Side-chain preferences of a nanobody designed against a sorbose-family PTS IIB component

The target was a sorbose subfamily IIB component from Bacillota, part of the bacterial phosphotransferase system (PTS) for sugar uptake.

Target sequence: MMINLIRCDDRLIHGQCMTRLVQHYFIKNIIVIDEFTATNPAMKYVVEKIAMPGMKNEVYTIDQAAAPIREAVNSKTGTMIVFRFPTIARALFDQVPELPKSLMIGPVQKRDDTITVQDGTYLTRSEIDDLDYLDAKGIEIFFQVVPDMKRIEFKEFKNKIK

Starting nanobody: QVQLVETGGGLVQAGGSLRLSCAASGNISAIDIYGWFRQAPGKQRELVAAINDIGHTHYADSVKGRFTISRDNTKGSVYLQMNSLKPEDTAVYYCAAFQISGRSGARLYWGRGTQVTVSS

Here is the predicted structure of the unmutated complex.
Amino acid sequence: MMINLIRCDDRLIHGQCMTRLVQHYFIKNIIVIDEFTATNPAMKYVVEKIAMPGMKNEVYTIDQAAAPIREAVNSKTGTMIVFRFPTIARALFDQVPELPKSLMIGPVQKRDDTITVQDGTYLTRSEIDDLDYLDAKGIEIFFQVVPDMKRIEFKEFKNKIK
Amino acid sequence: QVQLVETGGGLVQAGGSLRLSCAASGNISAIDIYGWFRQAPGKQRELVAAINDIGHTHYADSVKGRFTISRDNTKGSVYLQMNSLKPEDTAVYYCAAFQISGRSGARLYWGRGTQVTVSS
């Protein structure tokens, strides 16, 4: 299976975590799903061109993403899919049901009306509802900054906030 | 919330050099990538060079080997050293700042531009 990581991260590809992630998951291609980045020509070009050595970045809207993702599923090259919002994950798994049933949630900034998952990870109720939907579909959801740090299962977090 | 001011443009003969500077101010800690773009009359604005916060760079093929982008993270300054200039390099040069991270979404900031004119 050549989709090696599906990650929700409001840093997209620009966090300090990326080197560890691409090494751990054997990533050569990154598919970024972000509306503004995909539709602003200067932004899309720069994000696609300023990649880590030996890496390829591709940027799509959610409506554009299904075909290139299906191609990546059948590729021999390891691919990471990254996007900013849990609502994108919901659309993604609905559109491409052949994806691996796993979702990593990286750090998310604290905002008004957020609930603390762990230091550095804060979700609104609406975002938690999107994750509930995915959990009910059998998607394994976990919170983790990088692979060698603590992993928190969504089911465990969900039980604590009842 | 980010302002960009370019300096260093001017008139130069072919084969000459110029150094452009861009001073960034405001919430510059949110900026992931700085770039230089240029726009010649009647053409679309095109990327010249970009640099991220860990020093990775990209150059347009037309300037590779002649131009060098650099940044001073402590001052919020971005530079473009332009060597072996050609008349085809004549354009208005714009500094750009790319905020890609954050829950509020991506943002792109532009400077006002500085004219570079290369005479034959």
């Amino acid at each position: 299976m050549m989709i090696n990581l599906i990650r929700c991260d409001d840093r997209l590809i620009h966090g300090q975590c990326m080197t560890r992630l691409v090494q751990h998951y054997f990533i050569k291609n990154i598919i970024v799903i972000d509306e503004f980045t995909a539709t602003n020509p200067a932004m899309k070009y720069v994000v696609e061109k300023i990649a880590m050595p030996g890496m390829k970045n591709e940027v799509y809207t959610i409506d554009q993403a299904a075909a290139p993702i299906r191609e990546a599923v059948n590729s021999k090259t390891g691919t990471m899919i990254v996007f900013r919002f849990p609502t994108i994950a919901r659309a993604l798994f609905d559109q491409v049901p052949e994806l691996p049933k796993s979702l990593m949630i990286g750090p998310v900034q604290k905002r008004d009306d957020t609930i603390t998952v762990q230091d550095g990870t804060y979700l609104t109720r609406s975002e938690i509802d999107d994750l509930d939907y995915l959990d009910a579909k059998g998607i394994e959801i976990f919170f983790q900054v990088v692979p060698d740090m603590k992993r928190i299962e969504f089911k465990e977090f969900k039980n604590k906030i009842k | 919330q980010v302002q960009l001011v370019e300096t260093g443009g001017g008139l130069v003969q072919a084969g000459g050099s110029l150094r452009l500077s861009c001073a960034a101010s405001g919430n510059i800690s949110a900026i992931d990538i700085y770039g230089w773009f240029r726009q010649a009359p009647g053409k679309q604005r095109e990327l010249v060079a970009a640099i991220n916060d860990i020093g990775h760079t990209h150059y347009a093929d037309s300037v590779k080997g002649r131009f060098t982008i650099s940044r001073d993270n402590t001052k919020g300054s971005v530079y473009l050293q332009m060597n072996s200039l050609k008349p085809e390099d004549t354009a208005v040069y714009y500094c750009a700042a790319f905020q890609i991270s954050g829950r509020s979404g991506a943002r792109l900031y532009w400077g006002r531009g500085t004219q570079v004119t290369v005479s034959s």

The site comprised a loop and helix spanning target D10 to T19, a largely helical, hydrophobic stretch from F36 to P53, and the loop residues R84 and Q109. All structures and outcomes here came from a structural model and remain plausible but untested predictions. Numbering is sequential along each chain, without an antibody scheme. Edits name binder residues, and the partners they touch belong to the target. Each variant was built on and compared with the template, the best design so far.

The first variant, H56N/H58Y/I100Y, replaced CDR2 histidines lying against target M52 and K49, and a CDR3 isoleucine touching H14, M43 and V47. It was predicted to strengthen binding and became the template. Y100 reached R11, L12 and I13 while retaining V47 and a backbone hydrogen bond to R84. Y58 stayed on K49, N56 made only light contacts, and binder D53 gained a hydrogen bond to the G15 backbone. Broader coverage of the target loop may have helped, although no edit was isolated.

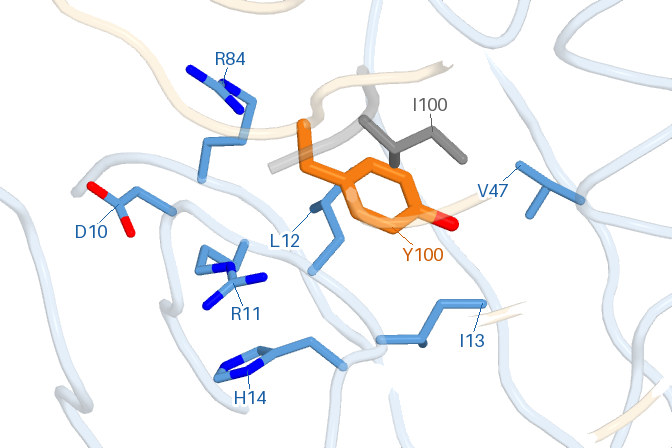
I100Y beside target R11, L12, I13 and V47, with the old side chain gray, the new one orange and target residues blue. These views use one predicted model apiece and draw its polar contacts as dashes; a bond that most other predictions lack is treated as absent in the text.

In A50S/Y100T/S101K, the alanine had grazed target V46 and I50, the tyrosine had covered R11 to I13, and the serine had hydrogen-bonded to D10 and Q109. The combination was computed to be strongly unfavorable. T100 traded that coverage for H14, and K101 lost the serine's bonds while placing a positive charge beside R11, a likely source of repulsion.

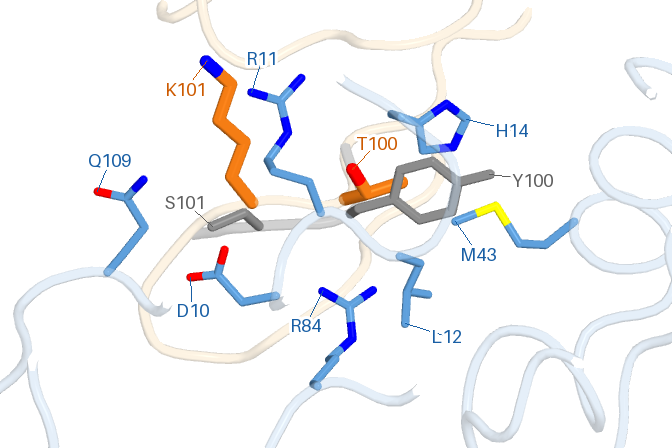
Y100T and S101K near target D10, R11, H14 and Q109.

N52L/G105Y/L108Y altered an asparagine resting on target I50, a glycine skimming R84 and a leucine against F36 and M43. Binding was predicted to weaken greatly, despite new contacts from L52 to H14, Y105 to F36 and Y108 to N40. Binder I33 left I50 and D53 lost its bond to G15, suggesting that the larger side chains disturbed the fit of neighboring loops.

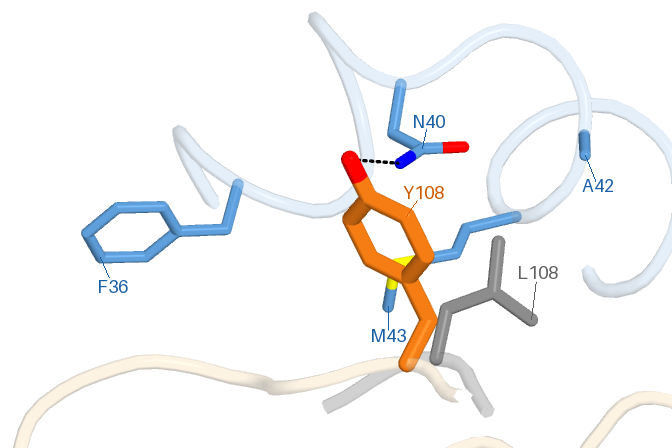
L108Y among target F36, N40, A42 and M43.

I31F/Y58R/Y100R changed an isoleucine with no stable partner and the tyrosines on target K49 and the R11 loop. The computed effect was very unfavorable. F31 found no partner, and R58 hydrogen-bonded to the K49 backbone. R100 gave up L12, I13 and V47 and sat near R11, probably exchanging hydrophobic contact for charge repulsion.

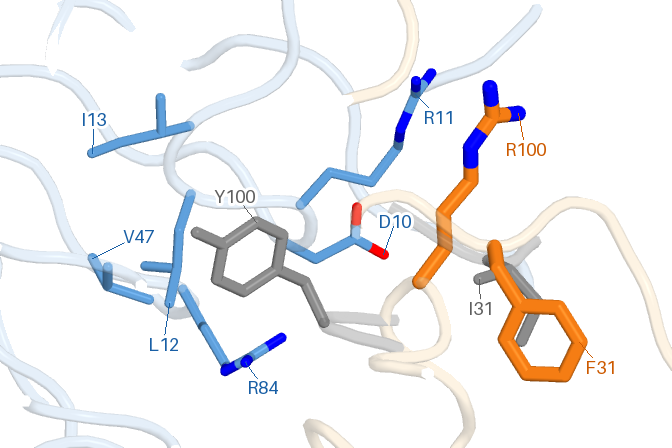
Y100R and I31F with target R11, L12, I13 and V47.

Y100L/R103K/G105V/R107K revisited that CDR3 tyrosine, along with residues only brushing target K110, R84 and F36, respectively. Predicted binding was essentially unchanged, and the template stayed. L100 held I13, V47 and the backbone bond to R84, V105 reached F36, and binder N56 bonded to the backbone of target I50 and A51. An aromatic ring thus seemed dispensable at position 100.

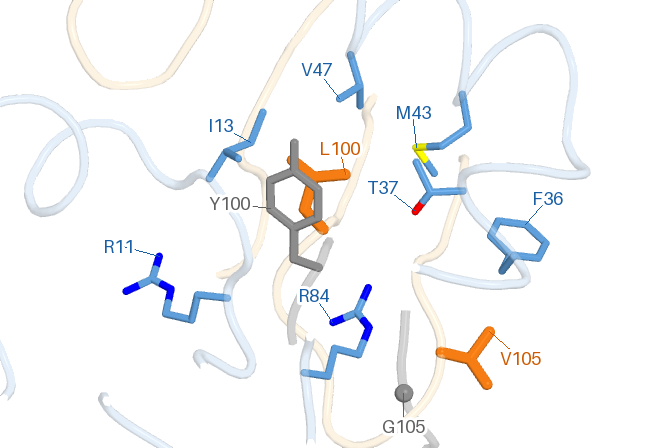
Y100L and G105V near target I13, F36, V47 and R84.

In I51G/F98K/G102Q/G105S, the phenylalanine had lain against target F36 and M43, while the others had lightly touched I50, R84 or Q109. This variant was computed to be unfavorable. K98 kept M43 but lost F36, and Q102 had no lasting contact. A charge probably suited this hydrophobic patch poorly, and glycine at 51 may have loosened CDR2.

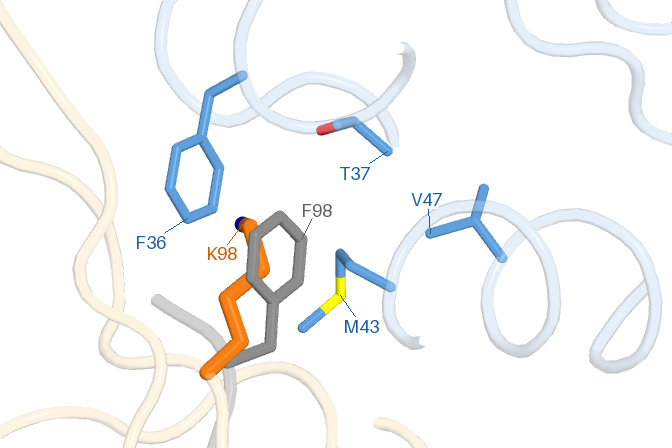
F98K facing target F36, M43 and V47.

N52L/F98T/L108W replaced the asparagine on target I50 and two side chains that shared F36 and M43. A large weakening of binding was predicted. T98 and W108 both retained only M43. L52 again reached H14 as binder I33 and D53 lost their holds on I50 and G15, a repetition that cast suspicion on N52L.

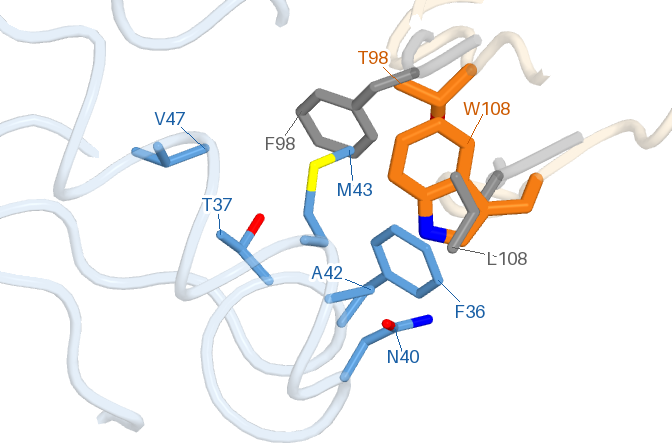
L108W and F98T around target F36, A42 and M43.

A50I/N52M/Y100M/A106I edited two CDR2 residues near target I50, the tyrosine on the R11 loop and an alanine on F36. Together the edits were computed to be highly unfavorable. Binder I50 pressed against target V46 and I50, and I106 added M43 and R84, but M100 shifted to H14 and M43 without the backbone bond to R84. The added bulk may have displaced existing contacts, since binder I33 and F37 also lost partners.

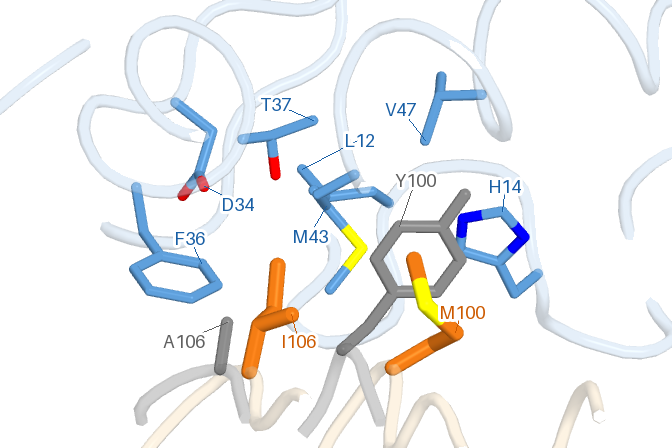
Y100M and A106I with target H14, F36, M43 and V47.

D32G/D53N/R103Q changed an aspartate salt-bridged to target R11, another bonded to the G15 backbone, and an arginine grazing K110. The result was computed to be about neutral, so the template was retained. N53 bonded to the H14 backbone instead, and binder I33 and Y100 gained contact with H14, perhaps offsetting the lost salt bridge.

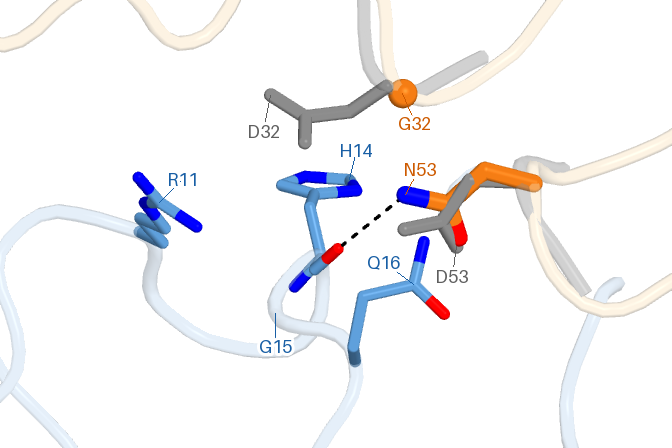
D53N and D32G beside target R11, H14 and G15.

Before A30M/I31Q/Y58M, the alanine had skimmed target R11, the isoleucine had no regular partner and the tyrosine lay along K49. Binding was predicted to weaken. Q31 hydrogen-bonded to R11 and M58 touched K49 and I50, but binder I33 and F37 both left V46. Those hydrophobic losses may have outweighed the gains.

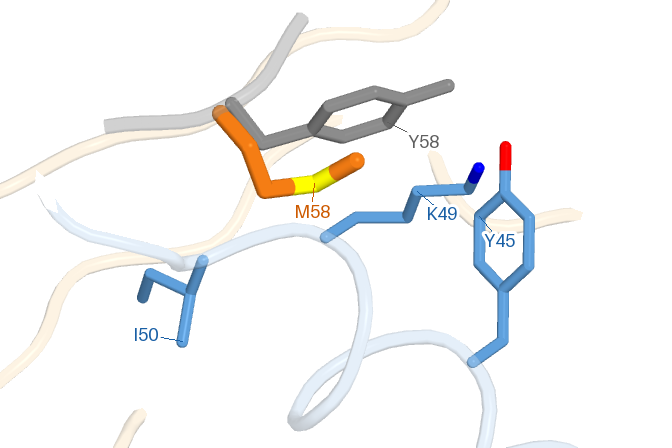
Y58M near target Y45, K49 and I50.

I31R/Y58V/S101P changed the same isoleucine and tyrosine, plus the serine bonded to target D10 and Q109. The edits proved unfavorable in the computation. R31 took over both partners but approached the like-charged R11, V58 touched K49 and I50, and P101 made a backbone bond to R84. Binder D32 lost its salt bridge and I33 left V46 and I50, so CDR1 may have been pulled out of place.

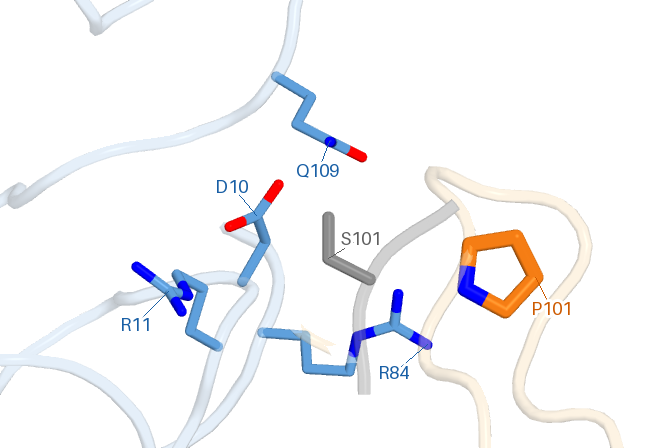
S101P with target D10, R11, R84 and Q109.

A50Y/N52T/A106E replaced the alanine near target V46 and I50, the asparagine on I50 and the alanine on F36. Much weaker binding was predicted. Y50 leaned on V46 and I50, while T52 lost steady contact. E106 formed a salt bridge with R84 but lay near the acidic D34. Either that repulsion or crowding in CDR2 could have contributed.

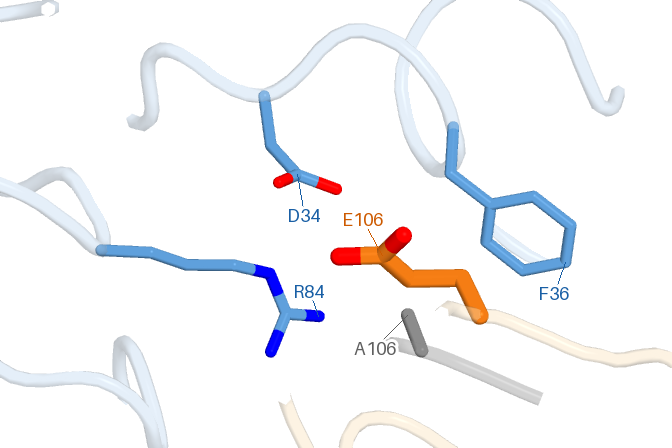
A106E near target D34, F36 and R84.

Q99R/Y100L/A106P altered a glutamine without a stable partner, the tyrosine on target R11 to I13 and V47, and the alanine on F36. It was computed to be favorable and became the template. P106 contacted both F36 and R84, L100 kept R11 and the backbone bond to R84, and R99 only brushed M43. Binder N56 again bonded to the backbone of target I50 and A51. Proline may have steadied CDR3 while extending its contact.

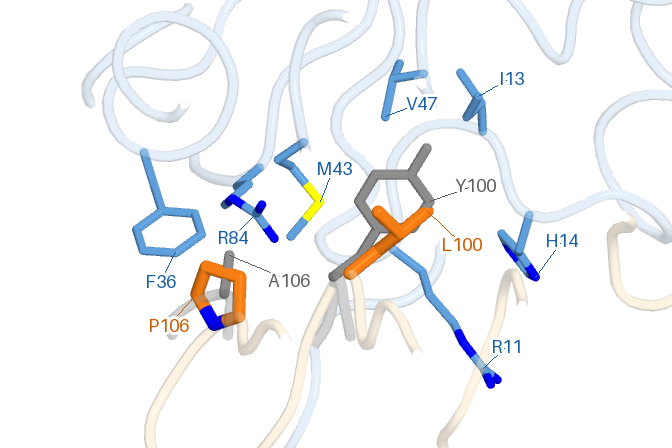
Y100L and A106P with target R11, F36 and R84.

N52D/Y58K/R107D changed residues resting on target I50, lying along K49 and grazing M43, respectively. The prediction was for sharply weakened binding. The new residues kept those partners, but binder N56 lost its hydrogen bonds and L47 left V46. An acid against target I50 and a lysine against K49 were both plausible liabilities.

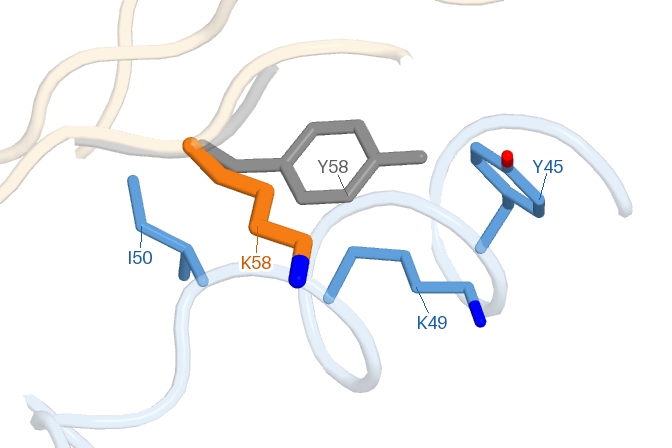
Y58K beside target Y45, K49 and I50.

Y58H/R99L/L108T replaced the tyrosine on target K49 and two residues with only slight contact around M43. Predicted binding scarcely changed, and the template stood. H58 remained on K49, while L99 and T108 stayed peripheral. Either ring apparently served at 58, and R99 seemed inessential.

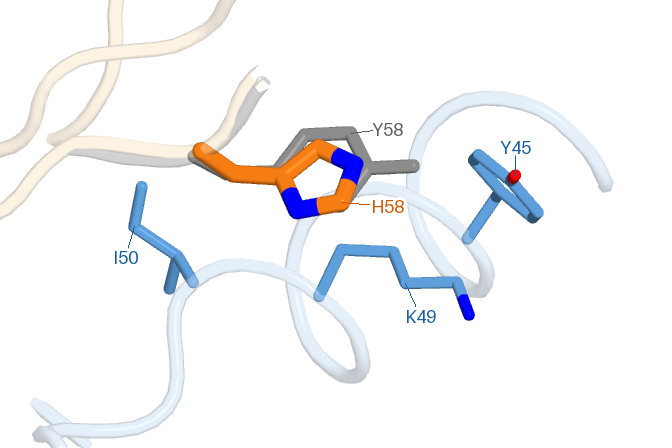
Y58H beside target Y45, K49 and I50.

In A50R/Y58I/F98M/L100I, the original residues had bordered target V46 and I50, covered K49, touched M43 and V46, and engaged R11 and R84, respectively. The variant was computed to be markedly unfavorable, and the nanobody shifted on the target. M98 kept its partners, but I58 nearly left K49 and I100 touched only V47. Arginine may have been too large for position 50, though the shift obscured individual effects.

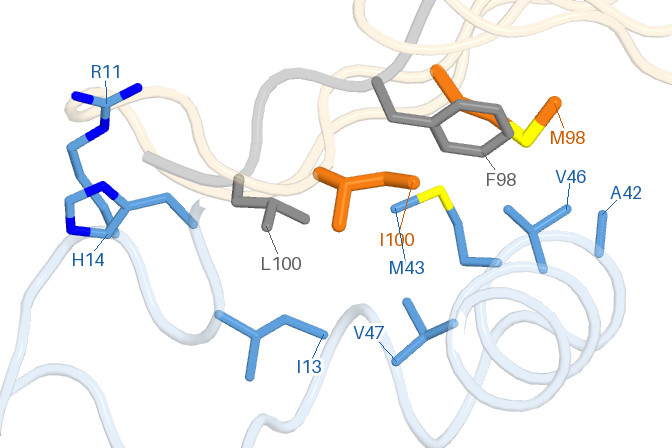
L100I and F98M near target R11, M43, V46 and V47.

A30S/T57K/S104G/R107S involved a serine with no steady partner and three residues that just reached target R11, I50 and M43. It was predicted to strengthen binding and became the template. The new side chains made little contact themselves, but binder F98 gained A42, L100 moved from R11 to I13, and S101 left D10 and R11 and hydrogen-bonded to R84. The benefit was probably indirect, perhaps through a resettling of CDR3.

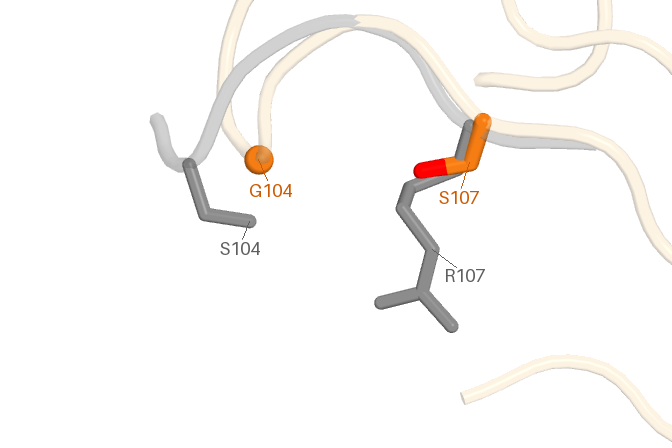
R107S and S104G, with no target residue close enough to be drawn.

N52I/I54H/R99F/S101D changed residues on target I50, on G15 and Q16, near M43 and bonded to R84, respectively. The computed outcome was strongly unfavorable. I52 stayed on target I50, but H54 lost contact, F99 remained peripheral and D101 bonded to R84 through its backbone. Binder P106 left F36 and R84, and F98 left A42, suggesting that both loops had loosened.

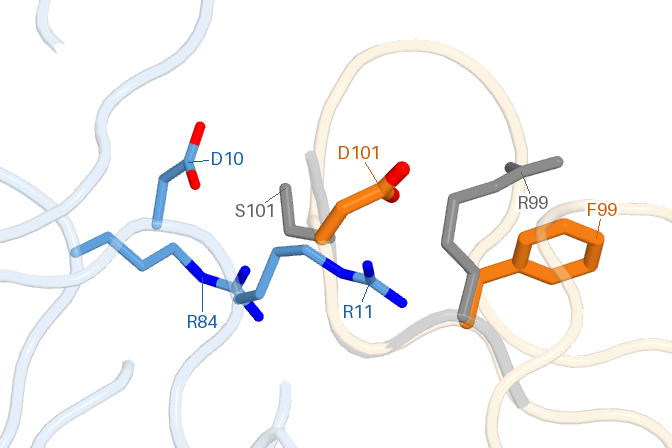
S101D and R99F with target D10, R11 and R84.

The best design was therefore the A30S/T57K/S104G/R107S variant, which also carried H56N, H58Y, Q99R, I100L and A106P relative to the start. It was predicted to bind far more strongly than the starting nanobody, with a confidently modelled interface.

Final nanobody: QVQLVETGGGLVQAGGSLRLSCAASGNISSIDIYGWFRQAPGKQRELVAAINDIGNKYYADSVKGRFTISRDNTKGSVYLQMNSLKPEDTAVYYCAAFRLSGRGGPSLYWGRGTQVTVSS

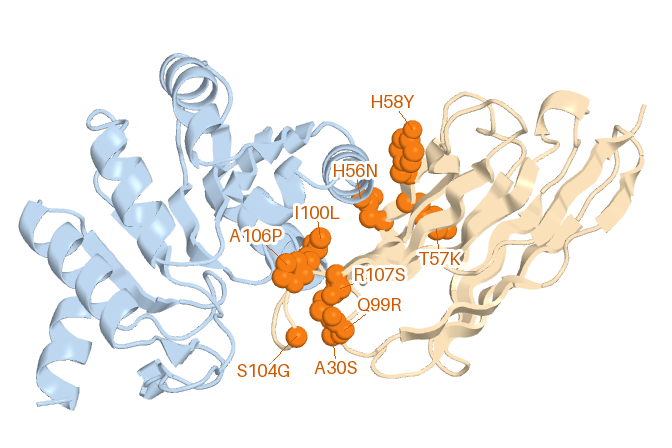
The final complex, with the target pale blue, the binder pale orange and side chains that differ from the start as orange spheres.

Overall, the predictions favored hydrophobic coverage of the target's A42 to I50 helix by binder I33, F37, L47, F98 and W110, with a tyrosine or histidine ring at 58 along K49. In CDR3 they favored leucine or tyrosine at 100 near target I13, with its backbone bonded to R84, a small polar serine at 101, and proline at 106 against F36 and R84. Binder D53 and N56 supplied hydrogen bonds to the target backbone and I54 covered G15 and Q16, while the salt bridge from D32 to R11 appeared replaceable.

The predictions also favored leaving binder A50, N52 and F98 alone, as every variant that changed one of them fared worse. They argued against positive charge near target R11 or K49, and against added bulk that gained contacts at the expense of existing ones. Because edits were always made in groups, these preferences remained inferences from recurring patterns.